The starting design was a 119-residue nanobody modelled against a bacterial DUF1330 domain-containing protein.

Target sequence: MRYKSNNLNLKKMDNQEKSTESAQVTKPAYIMVQMKVNSLEELNQRYAQFAIPILMKHGGQMIAGTPAPNVKEGEWDGNWAAVLQFPSMEAAEGWYNSEEYQPYKNLRINELQSEAGRVVIIPGM

Starting nanobody: QLQLVETGGGLVKPGGSLRLSCVVSGFISSNALQAWVRQAPGKELEWVSSISTYSGTTEYEDSVKGRFTISTDNAKNTLYLQMSSLKPEDTAVYYCARVDLDGPWRYYWGQGTQVTVSS

In silico complex, binder last:
């Protein structure tokens, strides 16, 4: 199995036949990010190299991201958009609210964004 | 474009040691986060350790601290995981991962190498 070819939740579907006794099926969760950062270089150096390991500890990965969002509708001049995937809503909430993430969340919000961003958690199907 | 290949897995007795290697080939940026992630049978993927190519900062999952050491040889484009004092609960497929930080945080994964710790 590979992250790039398999989401953690796709494995739950493969295991459904084998784990009838422990038939717990979790659906993935997604975090959508839209923000305007002061500098992508500064974001990477002060935030990403520390926040990504914490994200990975909670089973998360960024499955899409771009410093140049292609805006199709509406007016938005942000310069960072991303989609993060987690194995469950619990994992996504766990990461976002984790004590170890809070200093980096606060750093991002208070020092690395030029304006408030949008970070929402969406349950997967 | 960029490929990661893990080697060094195998069967080892409890208390033993193994060194995993991950050779990175293709176009390689200088600013990346490199990591080891494992998956034990029937379990979710678990981050094990990471190292920043920029700062050299290392991080470890609590259960492996003091037993595992992540390192790199940049001349060989190789990531290592030195595993010592291995326990049966370390049995897993180990994947190397690389996140290029020179842009949209592109993720790359290897195919994995099996580590089995049993008597």
């Amino acid at each position: 199995m590979r992250y790039k070819s398999n989401n953690l939740n796709l494995k739950k579907m493969d295991n459904q036949e084998k784990s009838t006794e422990s038939a717990q099926v979790t659906k993935p969760a997604y975090i959508m990010v839209q923000m305007k950062v002061n500098s992508l270089e500064e974001l990477n150096q002060r935030y990403a190299q520390f926040a990504i390991p914490i994200l990975m500890k909670h089973g998360g990965q960024m499955i899409a991201g771009t410093p140049a969002p292609n805006v199709k509708e509406g007016e938005w001049d942000g310069n960072w958009a991303a989609v993060l995937q987690f194995p469950s809503m619990e994992a996504a909430e766990g990461w976002y609210n984790s004590e170890e993430y809070q200093p980096y969340k606060n750093l991002r919000i208070n020092e690395l964004q030029s304006e408030a961003g949008r970070v929402v958690i969406i349950p997967g199907m | 474009q960029l490929q990661l290949v893990e080697t060094g897995g195998g069967l080892v007795k409890p208390g033993g040691s193994l060194r995993l290697s991950c050779v990175v080939s293709g176009f390689i940026s200088s600013n990346a986060l490199q990591a080891w992630v494992r998956q034990a049978p029937g379990k979710e993927l678990e981050w094990v350790s990471s190292i920043s190519t920029y700062s050299g900062t290392t991080e470890y999952e609590d259960s492996v601290k003091g037993r595992f050491t992540i390192s790199t040889d940049n001349a060989k484009n190789t990531l290592y995981l030195q595993m010592s004092s291995l326990k049966p609960e370390d049995t897993a497929v180990y994947y190397c991962a690389r996140v290029d930080l020179d842009g949209p945080w592109r993720y790359y994964w290897g195919q994995g190498t099996q580590v089995t710790v049993s008597s």

All structures and binding effects were computed, not measured. Residues are numbered sequentially along each chain, not by an antibody scheme.

The nanobody sat across a helical stretch of the target and its neighboring strands. In CDR3, W105 nestled among target L43, A48, I52, M62 and W80 and hydrogen-bonded to N44. In CDR2, S52 and S55 hydrogen-bonded to target Q49, while CDR1 L33 and framework W47 covered the surface around target P53.

## Trial 1: Y107H

Binder Y107, in CDR3, lay against target Q61 and M62. Histidine here was predicted to improve binding, and the variant became the running best. H107 touched the same strand residues, so local contacts did not explain the gain, which may have come from an accompanying shift in pose.

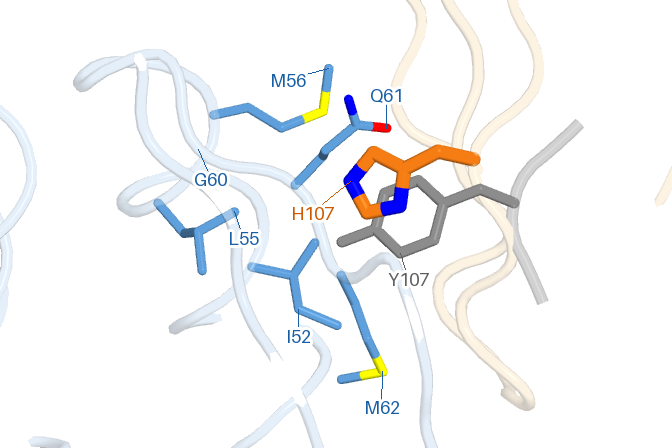
Y107H beside target Q61 and M62, with the old side chain gray, the new one orange and target residues blue. In every panel, a dashed line is a polar contact in that particular model; the discussion ignores those that don't recur across predictions.

## Trial 2: L33I+Y54I

In the running best, CDR1 L33 touched target P53 and M56, while CDR2 Y54 had no consistent partner. The double substitution was predicted to boost binding greatly and was carried forward. I33 met target Q49, I52 and P53, I54 met Q45 and Q49, and binder S52 and S55 regained hydrogen bonds to Q49. The branched side chains probably seated both loops better on the helix, though neither could be credited alone.

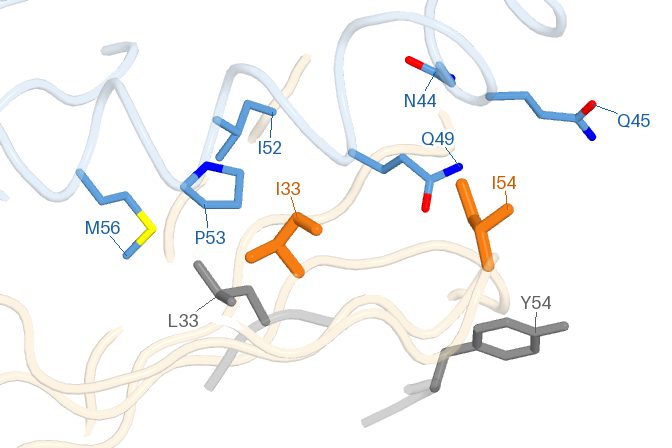
L33I+Y54I with target Q45, Q49, I52, P53 and M56.

## Trial 3: W105V

Binder W105 occupied a pocket lined by target L43, Y47, A48, I52, M62 and W80, and hydrogen-bonded to N44. The valine variant was predicted to bind far worse and was dropped. V105 reached only I52 and M62, apparently too small to fill the pocket, and its side chain could offer no hydrogen bond.

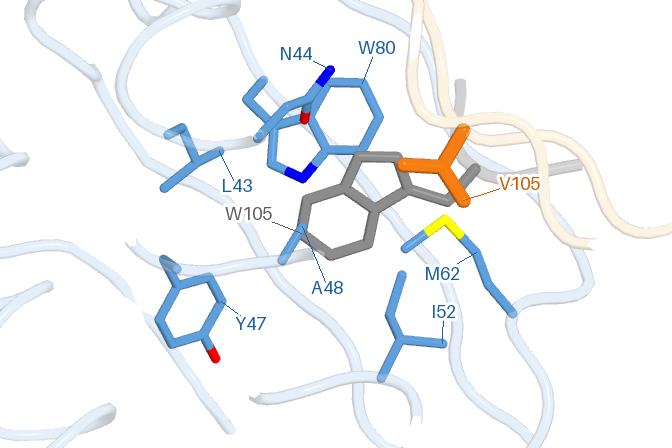
W105V amid target L43, N44, I52, M62 and W80.

## Trial 4: S55T

Binder S55 formed a hydrogen bond with target Q49. Threonine was computed to be strongly unfavorable, so serine stayed. T55 only grazed Q49, and binder S52 lost its bond to that residue too. Threonine retains a hydroxyl, but its extra methyl group may have upset the geometry of both bonds.

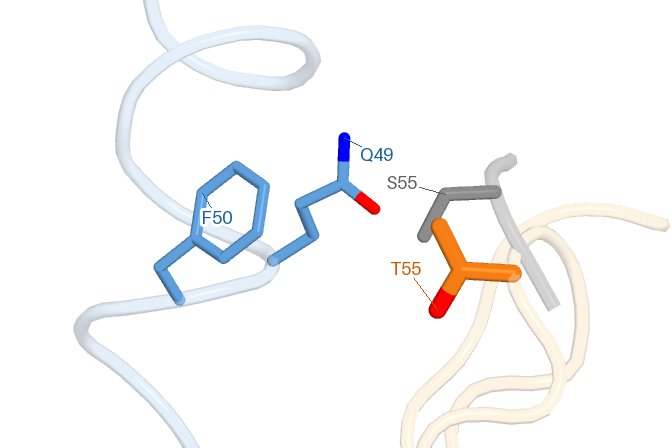
S55T near target Q49 and F50.

## Trial 5: I54L+L101T

Binder I54 rested on target Q45 and Q49, while CDR3 L101 touched Q49 and bonded through its backbone to N44. Together the substitutions were predicted to impair binding and were not kept. L54 retained only Q49, and T101 touched Q49 and I52 without the N44 bond. Binder S52 and S55 also lost their bonds to Q49. These polar losses plausibly mattered, but either substitution could have caused them.

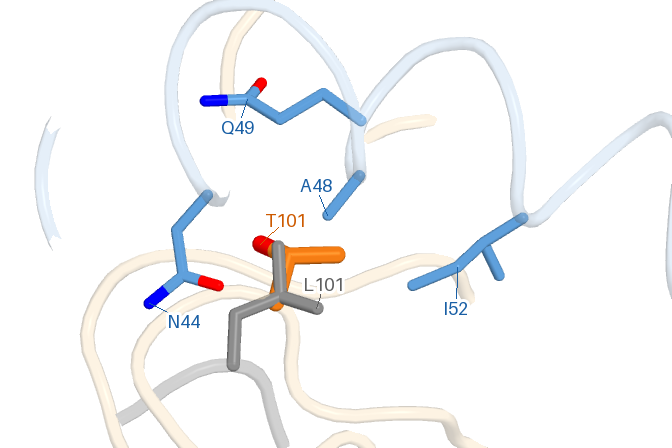
L101T with target N44, A48, Q49 and I52.

## Trial 6: L101M

Binder L101, next to target N44 and Q49, was then changed alone. Methionine was predicted to diminish binding, and leucine remained. M101 kept the N44 bond, added a backbone bond to Q49 and reached I52. However, the pose moved and binder I33 lost target Q49 and I52, suggesting that costs elsewhere outweighed the local gains.

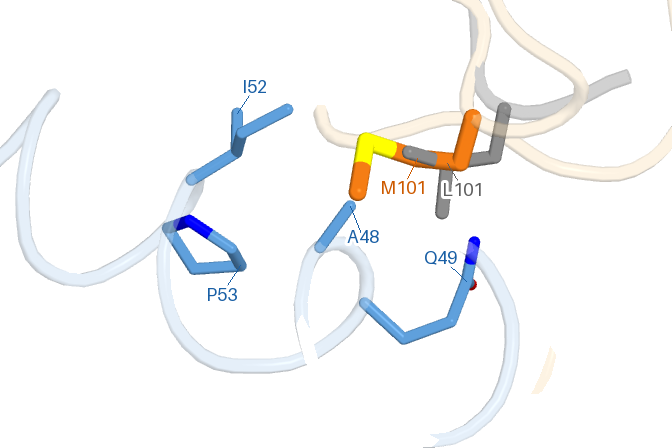
L101M near target A48, Q49 and I52, with the old binder laid onto the new pose.

## Trial 7: W105F+H107F

Binder W105 filled its pocket and bonded to target N44, while H107 touched Q61 and M62 and by now bonded to the M62 backbone. The pair was predicted to be highly deleterious and was discarded. F105 kept much of the pocket contact, and F107 touched M56, Q61 and M62, but both hydrogen bonds vanished. Aromatic packing alone probably could not replace the polar ring nitrogens, although the two effects were not separated.

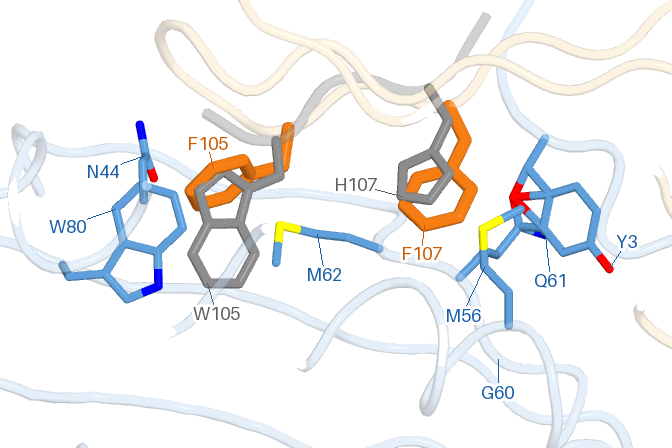
W105F+H107F with target N44, M56, Q61, M62 and W80.

## Trial 8: I54V

Binder I54 spanned target Q45 and Q49. With valine the design was predicted to bind worse, leaving the running best unchanged. V54 touched only Q49, and binder S55 lost its bond there. Isoleucine's extra carbon may have helped hold CDR2 in position.

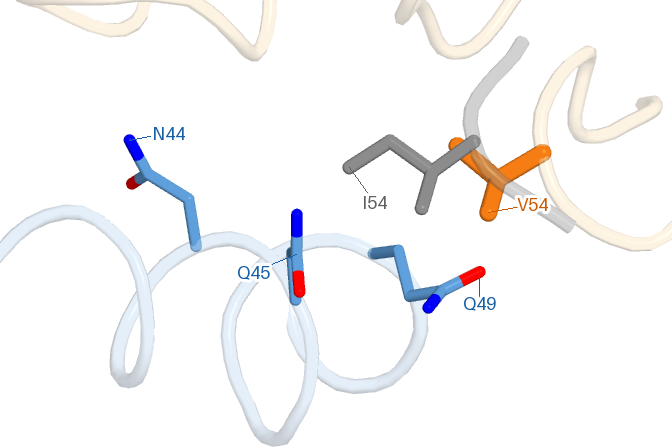
I54V beside target N44, Q45 and Q49.

## Trial 9: I33Y

Binder I33 fitted against target Q49, I52 and P53. Tyrosine was predicted to impair binding severely and was set aside. Y33 lay on P53 and M56 instead, and binder S52 lost its bond to Q49. The ring was probably too bulky to preserve the nanobody's seating on the helix.

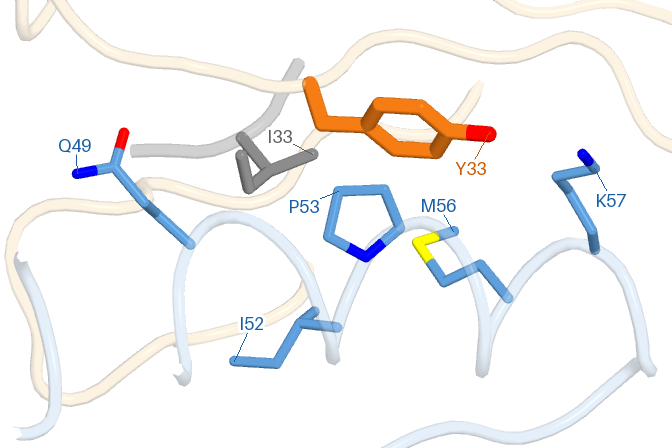
I33Y with target Q49, I52, P53 and M56.

## Trial 10: S52Q

Binder S52 supplied a hydrogen bond to target Q49. Glutamine was computed to be very unfavorable, and serine was retained. Q52 merely brushed P53, the bond was gone, and binder I33 slipped off Q49 and I52. Glutamine is also polar, but it was likely too long for this spacing.

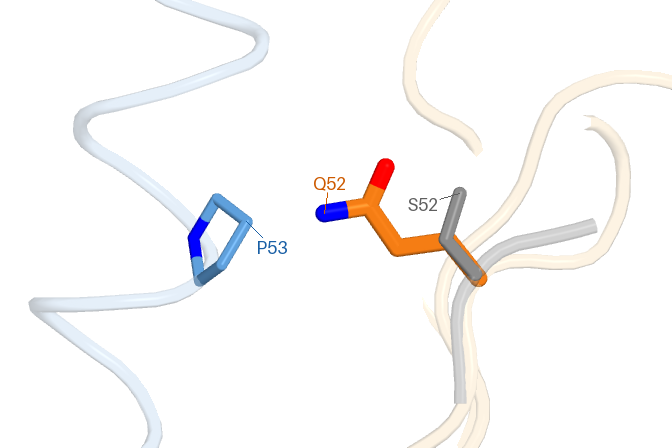
S52Q near target P53, with the old binder laid onto the new pose.

## Trial 11: H107A

Binder H107 lay along target Q61 and M62, bonding to the latter's backbone. Alanine was predicted to diminish binding and was not adopted. A107 scarcely reached Q61, while the overall pose held. The lost packing and hydrogen bond were therefore the likely cause.

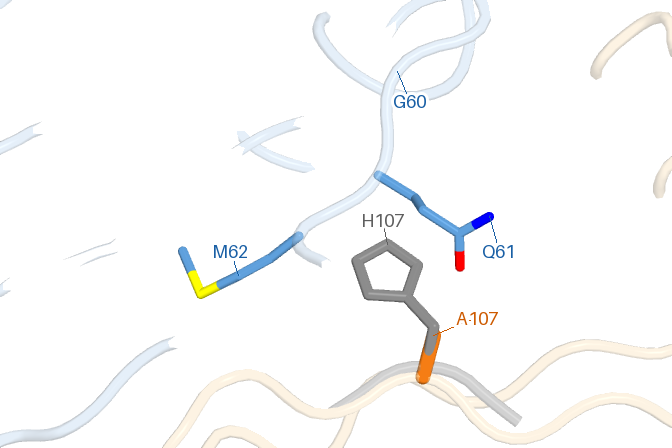
H107A beside target G60, Q61 and M62.

## Trial 12: T57D+P104L

Binder T57 lightly touched target F50, and P104 rested on G65. The combination was predicted to be deleterious, so neither substitution was kept. D57 found no lasting partner, L104 contacted target P67 and W80, and binder S55 lost its bond to Q49. Either the new charge or the loss of proline's rigidity could have disturbed the fit.

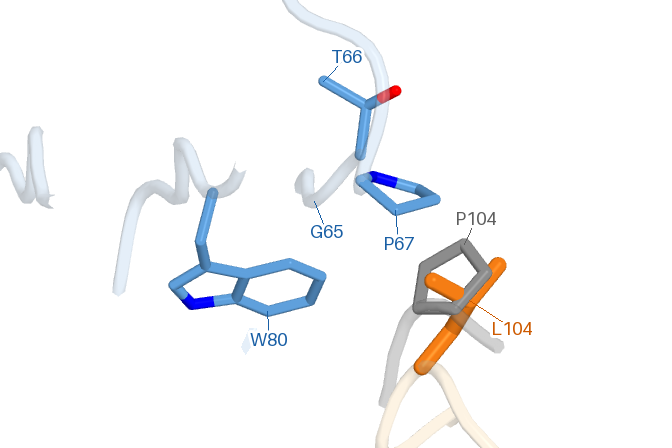
P104L with target G65, T66, P67 and W80.

## Trial 13: I33V

Binder I33 still contacted target Q49, I52 and P53. The valine variant was predicted to bind better and became the running best. V33 kept the same partners, while binder S55 gained a backbone bond to Q49 and L101 settled against N44 and A48. The smaller branched side chain may have let the neighboring loops fit more closely.

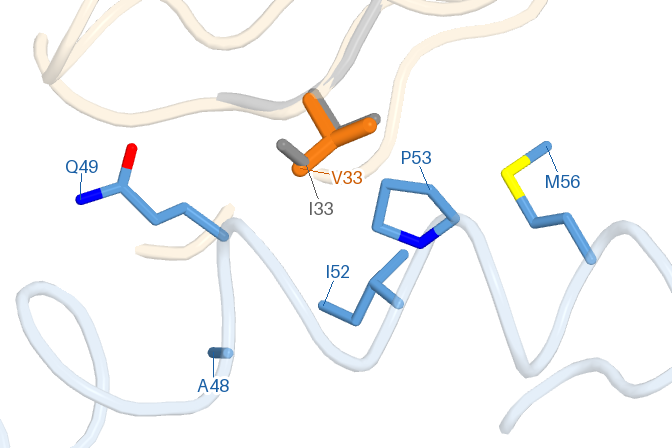
I33V against target Q49, I52 and P53.

## Trial 14: I54E

In the new running best, binder I54 touched only target Q49. Glutamate was predicted to diminish binding sharply, so isoleucine stayed. E54 still touched Q49, but binder S52 lost its packing there and S55 its backbone bond. A charged, flexible side chain probably supported this arrangement less well than a nonpolar, branched one.

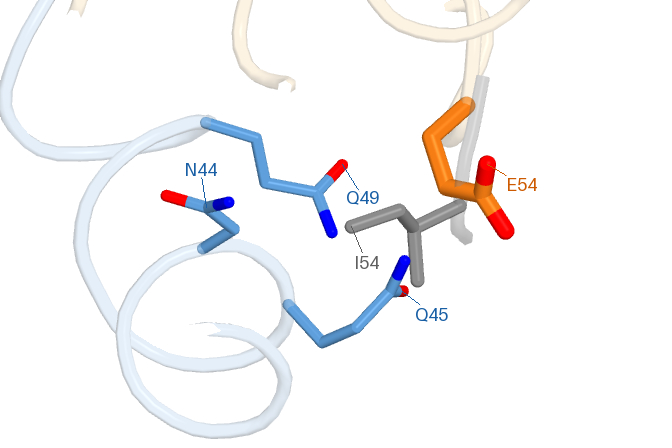
I54E near target N44, Q45 and Q49.

## Trial 15: V99F+H107Q

In CDR3, V99 touched target I52, and H107 held its contacts with Q61 and M62. This pair was computed to be unfavorable and was not carried forward. F99 lay against M56 and M62, while Q107 hardly met M62 and lacked the bond to its backbone. Added bulk at position 99, the lost histidine contacts, or both may have been responsible.

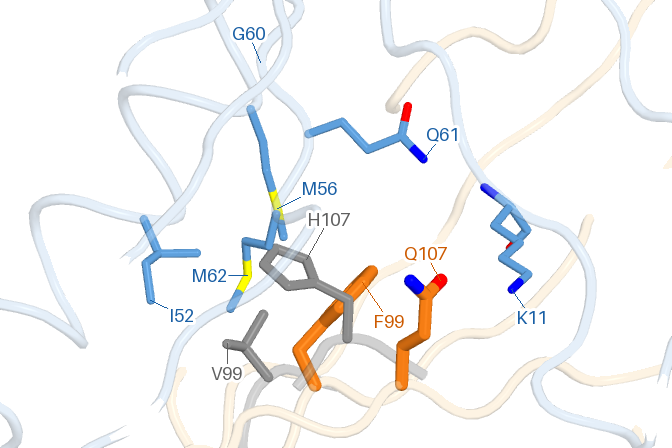
V99F+H107Q with target I52, M56, Q61 and M62.

## The overall best

The best design came from trial 13 and carried L33V+Y54I+Y107H relative to the start. It was predicted to bind far better than the starting nanobody, with a confidently modelled interface.

Final sequence: QLQLVETGGGLVKPGGSLRLSCVVSGFISSNAVQAWVRQAPGKELEWVSSISTISGTTEYEDSVKGRFTISTDNAKNTLYLQMSSLKPEDTAVYYCARVDLDGPWRHYWGQGTQVTVSS

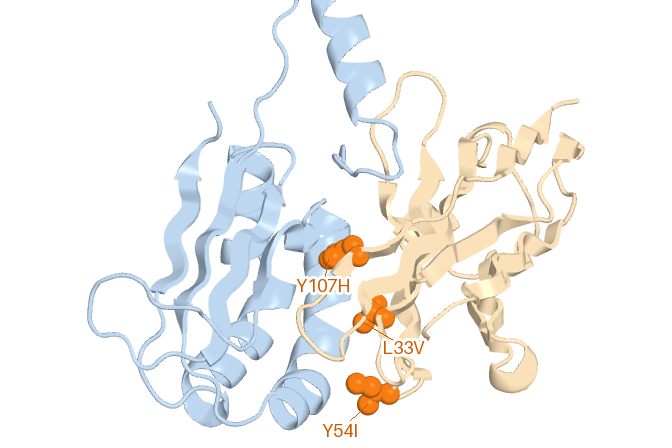
The final complex, with the target pale blue, the binder pale orange and the side chains of L33V+Y54I+Y107H as orange spheres.

## What the target wants

The predictions favored a binder that filled the target's hydrophobic pocket while keeping hydrogen bonds to N44, Q49 and the M62 backbone. In CDR3, that meant tryptophan at 105 for bulk and a hydrogen-bond donor, histidine at 107 against the strand, and leucine at 101. Around target Q49, they favored small serines at binder positions 52 and 55, isoleucine at 54, and a compact branched residue, preferably valine, at 33.

They disfavored shrinking binder residues 105 or 107, replacing both with phenylalanine, enlarging either serine, placing tyrosine at 33, and shortening 54 or making it acidic. Even conservative substitutions carried a predicted cost when they came with lost hydrogen bonds to target Q49.